The target was a DNA-binding MarR family transcriptional regulator from Actinomycetes.

Target sequence: MALYSQVDREVARALHRRFGLWLSEFLALAACAAAPCGEMRMQDLTDAVHLNQSSVSRLVGRLERTQLTERRICECDRRGVYTGITEYGLKVFREAAPVYEAALREAFQRASADPHLAPVVHALRNAEIPDTASETTAPPQ

Starting minibinder sequence: DHKYEELAFLYSILRHYQFILSPKQVAEFILDIIDNSEELSEAVREDDDLEDAVEAVRRNGGNRRDLRRLQKAMRRVLRR

Here is the predicted structure of the unmutated complex.
Amino acid sequence: MALYSQVDREVARALHRRFGLWLSEFLALAACAAAPCGEMRMQDLTDAVHLNQSSVSRLVGRLERTQLTERRICECDRRGVYTGITEYGLKVFREAAPVYEAALREAFQRASADPHLAPVVHALRNAEIPDTASETTAPPQ
Amino acid sequence: DHKYEELAFLYSILRHYQFILSPKQVAEFILDIIDNSEELSEAVREDDDLEDAVEAVRRNGGNRRDLRRLQKAMRRVLRR
Repeated sequence: MALYSQVDREVARALHRRFGLWLSEFLALAACAAAPCGEMRMQDLTDAVHLNQSSVSRLVGRLERTQLTERRICECDRRGVYTGITEYGLKVFREAAPVYEAALREAFQRASADPHLAPVVHALRNAEIPDTASETTAPPQ
Repeated sequence: DHKYEELAFLYSILRHYQFILSPKQVAEFILDIIDNSEELSEAVREDDDLEDAVEAVRRNGGNRRDLRRLQKAMRRVLRR
């Protein structure tokens, strides 16, 4: 599917050049940061970052080696492995997030050149509001 | 196929914007896109689990659990 691959490539380039992060690494940090207690099971992380199990294992290994995440083991479930974002991982995530958001916005805006997807892009433009999505902004819909 | 191209784009929206927008905002966009595409609506109806996931988002107005369920269903359909 060419369109979403193009979006991924554009966003990945921005993250890699500025932070040395792969897109999958950033998405894993984002998922953990949004999770309760900053940690996720490996299976749930696989679902969140859209990678197969072997790719997620490699990803987690890289994140641990760079100290962005740490392994946590549930004592009640010896097969339950959790990945938890560290303080350093949170710092990197917070610095990278605005670059990711800007790159993502530009990538989807560029996708608007495809008239088949124009209605989707119009909806996204109307939703470009700050993280505090409680503001009432026109237009409706 | 054209409908799977639209589904892949919808999945990309869900995958990325869940980290930027509130669950309610993401749900509104996802449902609006589905409602404005005959092909995408057909693709959703062709898979019971995907249809159930979409209906859950519609019924509950969009929460993190329902969106995760929807993301998982979309990924399963697209991995074929």

Every structure and every change in binding described here was predicted by computation, and none was checked by measurement.

We begin with E6->K, in the binder's first helix, which was predicted to bind the target more tightly than the starting design. The glutamate had rested against target H116. The lysine only grazed H116 and L117, and binder H2 lost its hydrogen bond to H116, so the contacts did not explain the gain. This design became the parent, the best so far and the base for further mutations.

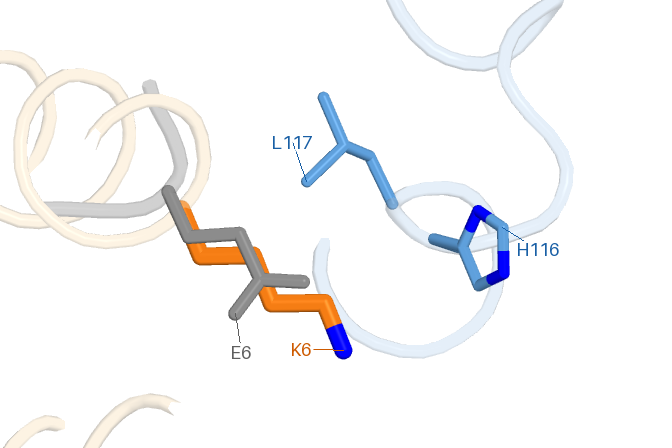
E6->K near target H116 and L117, with the old side chain in gray, the new one in orange and target residues in blue. Dashes in these pictures mark polar contacts in a single prediction; the text goes by what most predictions agree on, which may be fewer bonds.

Next came F19->P, which, if tested, would be expected to fall far behind the parent. Binder F19 had lain on a nonpolar patch formed by target L27, A30 and A31, and with proline no reliable complex was predicted. Proline removes the aromatic ring and also disrupts helical hydrogen bonding, and either could have been responsible.

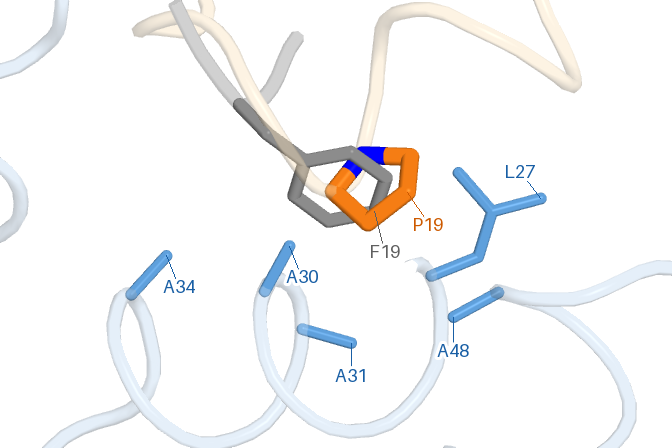
F19->P beside target L27, A30 and A31.

Together, H2->P and H16->F produced much looser predicted binding than the parent, and no dependable binding geometry emerged. Binder H2 had made no lasting contact in this parent. Binder H16, however, had hydrogen-bonded to target D8 and Y100 while packing against L23, Y100 and L104, which made it the likelier source of the loss.

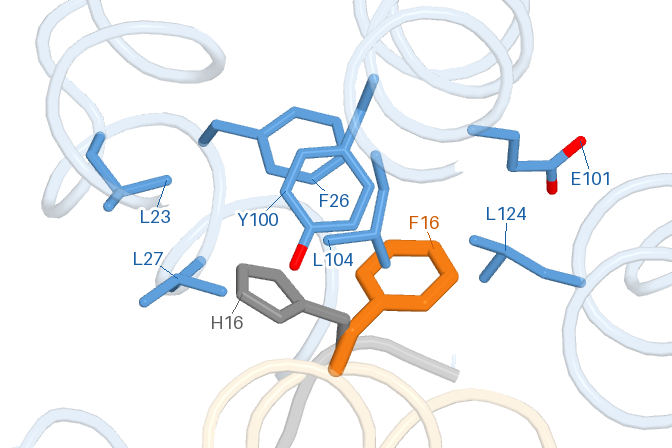
H16->F among target L23, L27, Y100 and L104.

On its own, H16->F sharply weakened the predicted affinity and again left the binder without a convincing placement. This mutation was therefore enough without the proline. Phenylalanine offers a flat ring, as histidine does, but it is larger and has no nitrogens to hydrogen-bond with target D8 and Y100.

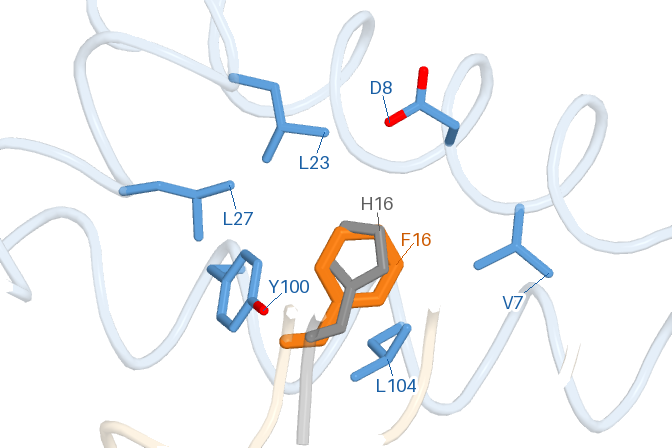
H16->F with target D8, L23, Y100 and L104.

The predicted effect of E5->K was that binding became neither stronger nor weaker. Binder E5 had sat close to another negative charge, target D114. Lysine turned that pairing into a salt bridge, and binder S12 picked up a contact with target F108. Perhaps water screened the charges at this target loop enough that their sign mattered little. The parent kept E5.

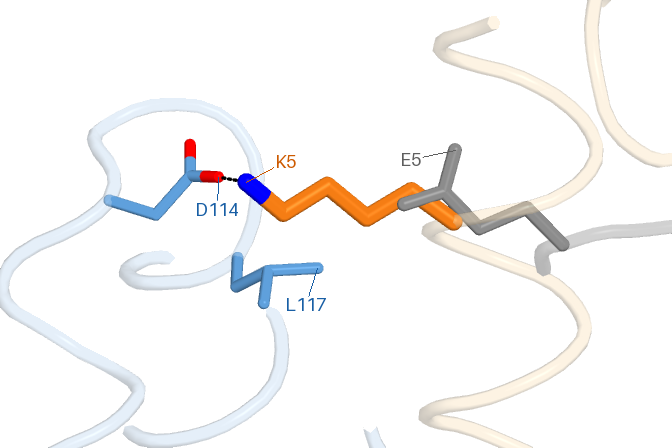
E5->K near target D114 and L117.

With S12->W, the binder was predicted to hold the target more loosely. The small serine had touched target Y4, whereas tryptophan also reached V7, L104 and F108 and hydrogen-bonded to D8. Meanwhile, binder F9 gained contact with target Y4 and binder Y11 lost it. The extra contacts did not account for the loss, although the bulky ring may have crowded its neighbors.

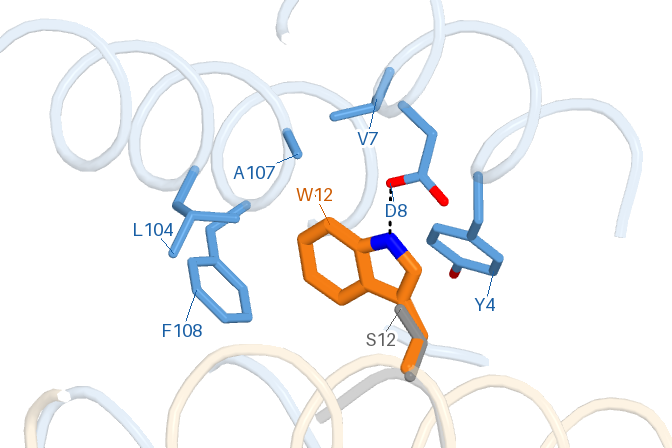
S12->W among target Y4, V7, D8, L104 and F108.

H16->M, if tested, would be expected to come out well behind the parent, and it gave no trustworthy model of the complex. Methionine is flexible and suits leucines such as target L23 and L104, but it cannot reproduce histidine's hydrogen bonds to D8 and Y100. Taken with the phenylalanine result, this suggested that the site needed polar bonding as well as nonpolar packing.

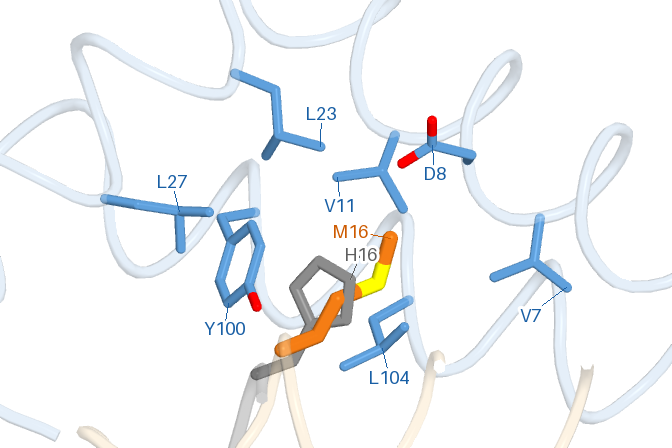
H16->M with target D8, L23, Y100 and L104.

Compared with the parent, Y17->D gave far looser computed binding, with no reliable docked structure. Binder Y17, on the first helix, had covered target L104, F108, L124 and I129. Aspartate probably left that hydrophobic surface poorly covered while placing a charge where shedding water would be costly.

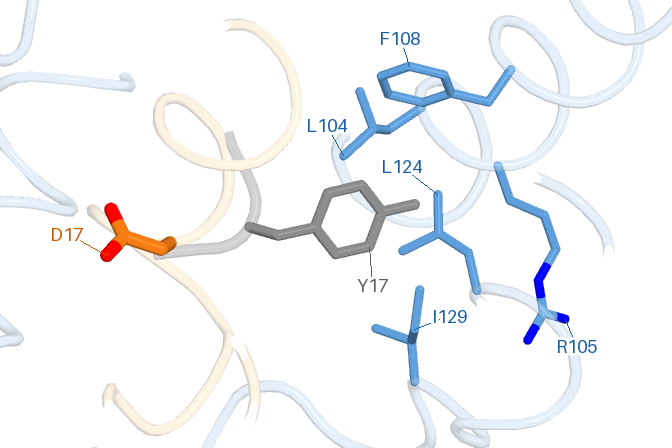
Y17->D, laid onto the parent's pose, with target L104, F108, L124 and I129.

R15->Y left the predicted affinity about where it was. Binder R15 had formed a salt bridge with target D8. Tyrosine instead lay against target L27, V49 and H50 and hydrogen-bonded to the backbone of V49. Nearby, binder F9 gained target Y4, while binder Y11 traded target Y4 for L3. The new interactions seemed to offset the lost salt bridge, and the parent stayed as it was.

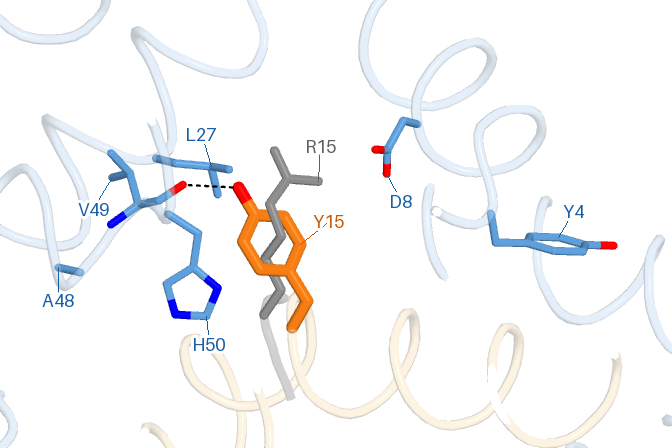
R15->Y with target D8, L27, V49 and H50.

The predicted effect of A8->E with F9->L was much stronger binding. Binder A8 had scarcely reached the target's N-terminus, but glutamate lay along A2, L3 and Y4 and hydrogen-bonded to the backbone of L3. Leucine kept the phenylalanine's contacts with target L3, F108, L117 and V120, giving up A111 and V121. Binder S12, R15 and R68 also gained packing on target F108, D8 and A48, respectively. A new backbone anchor or a better hydrophobic fit could have helped, but neither mutation was tried alone. Both passed into the new parent.

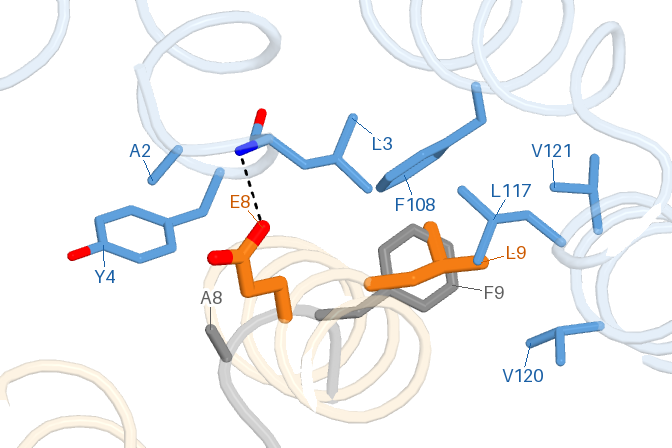
A8->E and F9->L with target A2, L3, Y4, F108, L117 and V120.

With R15->H, the binder was predicted to bind far more loosely than this parent. Arginine had both packed against target D8 and paired with its charge. Histidine touched only target L27, and binder L78 lost contact with target Y4. Shorter and mostly neutral, histidine apparently gave up the salt bridge without the compensation tyrosine had found in the earlier parent.

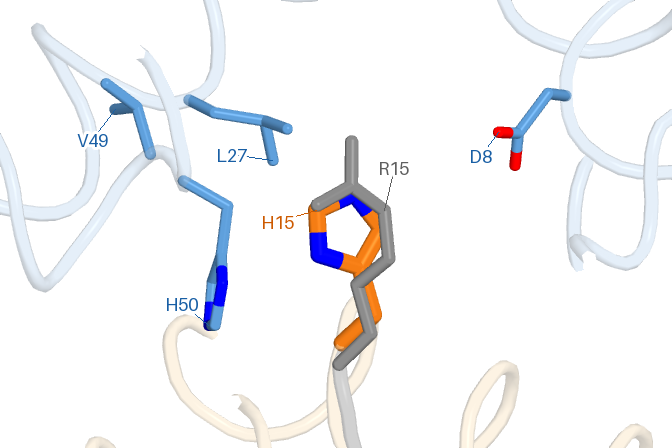
R15->H with target D8, L27, V49 and H50.

A design carrying H2->P and F29->I would be expected to test level with the parent. In this parent binder H2 lay against target H116 and made a backbone hydrogen bond to it, and proline preserved both, perhaps because the start of a helix accommodates it easily. On the second helix, F29 had touched target A123 and L124. Isoleucine touched L124 and A127, while binder I33 picked up A123, so the patch stayed covered. Neither mutation was kept.

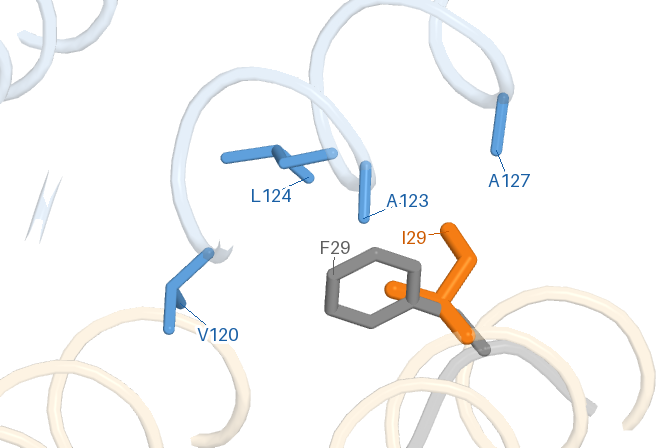
F29->I beside target A123, L124 and A127.

Y17->K with R75->N produced much looser modelled binding than the parent. Binder Y17 had packed against target L104, F108, L124 and E128 and hydrogen-bonded to E128. Lysine formed a salt bridge with E128 but kept only L124 among the hydrophobic partners. On the fifth helix, R75 had packed against and hydrogen-bonded to target H50, which the shorter asparagine hardly reached. Either loss could have mattered, and the new salt bridge did not rescue the pair.

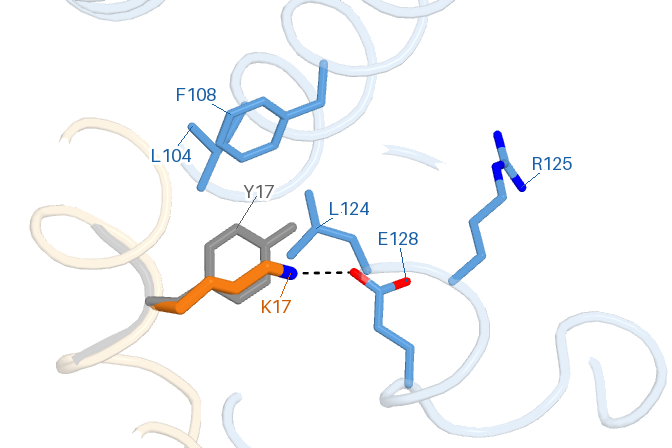
Y17->K with target L104, F108, L124 and E128.

Y17->F with R75->Y also greatly weakened the predicted affinity. Phenylalanine retained target L104, F108 and L124 and added V120, but without a hydroxyl it lost the bond to E128. Tyrosine at binder position 75 still touched target H50 but made no hydrogen bond to it. The binder shifted, with I20 reaching target L124 and I129 while H2 and E8 lost their packing on target H116 and A2. The missing hydrogen bonds may have helped hold it in register, though their roles could not be separated.

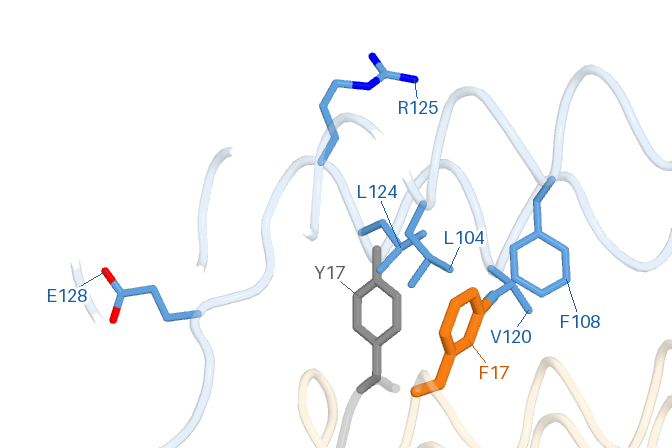
Y17->F with target L104, F108, V120, L124 and E128.

The computed effect of L9->I was much weaker binding. Isoleucine kept target L3 and L117 but no longer met F108 or V120. On the binder's fifth helix, R68 and L78 lost contacts, and gains at binder F29 and K72 did not compensate. Isoleucine is the same size as leucine but branches closer to the backbone, so it probably could not extend into the pocket as leucine and phenylalanine had.

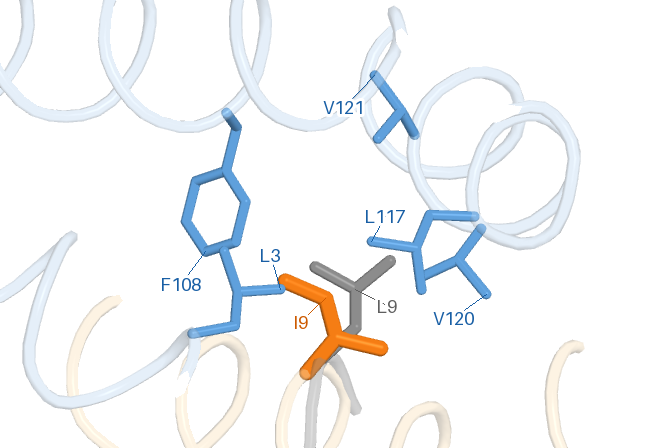
L9->I among target L3, F108, L117 and V120.

With Y17->F and R68->V, the binder was predicted to bind much more loosely. Phenylalanine again kept target L104, F108 and L124 and lost E128, while binder position 68 moved from target A48 to D47. The binder shifted here too, and its R15, H16 and I20 lost interactions with target D8, Y100 and E101, respectively. Two shifted designs sharing Y17->F pointed toward the tyrosine hydroxyl, although each carried a second mutation.

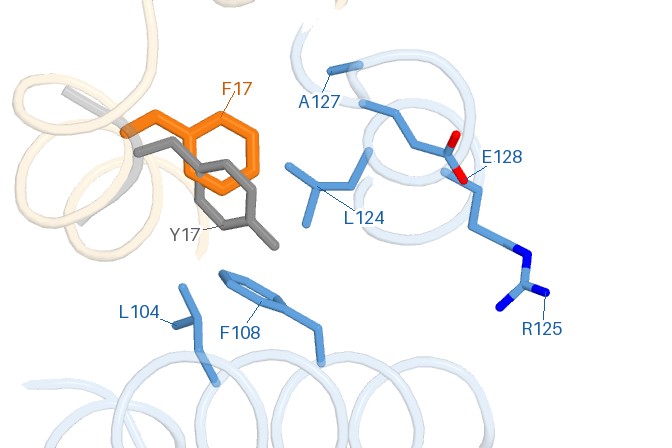
Y17->F beside target L104, F108, L124 and E128.

F19->P, now made on the current parent, would be expected to come out far behind it if tested. Once more, no credible complex was predicted when proline replaced the ring lying on target L27, A30 and A31. The gains around binder positions 8 and 9 evidently could not offset the lost packing or a distorted helix.

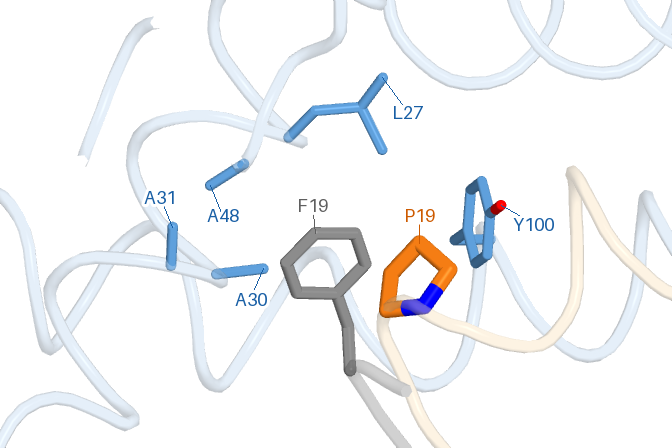
F19->P with target L27, A30 and A31.

Compared with the parent, E8->Q produced tighter predicted binding. Glutamine kept the same packing on target A2, L3 and Y4 and the same hydrogen bond to the backbone of L3. Farther away, binder E39 gained a hydrogen bond to target H116. The local contacts did not explain the gain, but a neutral amide may pay less than a carboxylate for leaving water to lie on this surface. The mutation was kept.

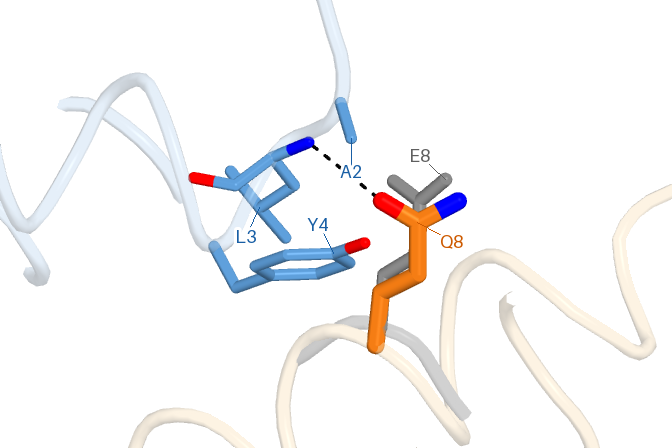
E8->Q against target A2, L3 and Y4.

That design was the best overall. It differed from the start by E6->K, A8->Q and F9->L, had a confidently modelled interface, and was predicted to bind far more tightly.

Final sequence: DHKYEKLQLLYSILRHYQFILSPKQVAEFILDIIDNSEELSEAVREDDDLEDAVEAVRRNGGNRRDLRRLQKAMRRVLRR

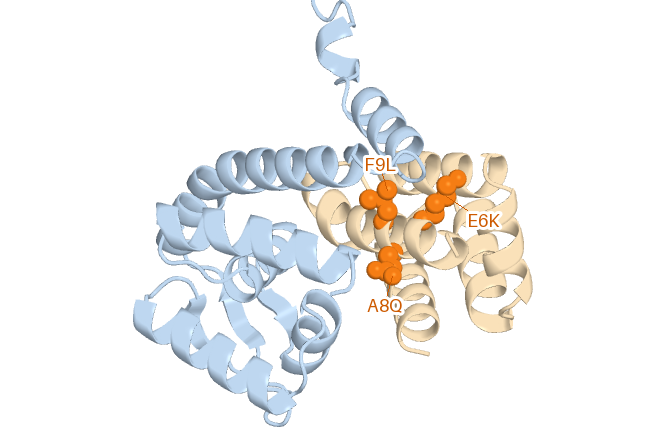
The final complex, with the target in pale blue, the binder in pale orange and the side chains that differ from the start as orange spheres.

So what did this target want? The predictions favored an intact first helix that combined hydrophobic packing with well-placed polar groups. Binder H16 supplied both, bonding to target D8 and Y100. Y17 covered target L104, F108 and L124 with its hydroxyl reaching E128, and F19 covered L27, A30 and A31. Position 9 needed a hydrophobic side chain that reached target F108 and V120, and was leucine in the best design. Position 8 favored glutamine against the target's N-terminus, and position 12 preferred small serine to tryptophan. Position 15 took arginine for target D8, or in an earlier parent tyrosine toward V49 and H50.

Around that core, the predictions preferred lysine to glutamate at binder position 6 and were indifferent between them at position 5. The second and fifth helices added supporting contacts, including F29 on target L124 and R75 on target H50, whose separate worth remained untested. The predictions argued against proline at 19, nonpolar replacements at 16, histidine at 15, isoleucine at 9, and charge at 17, with the loss of that tyrosine's hydroxyl also suspect. They also showed that an added salt bridge or a wider spread of contacts need not mean tighter predicted binding.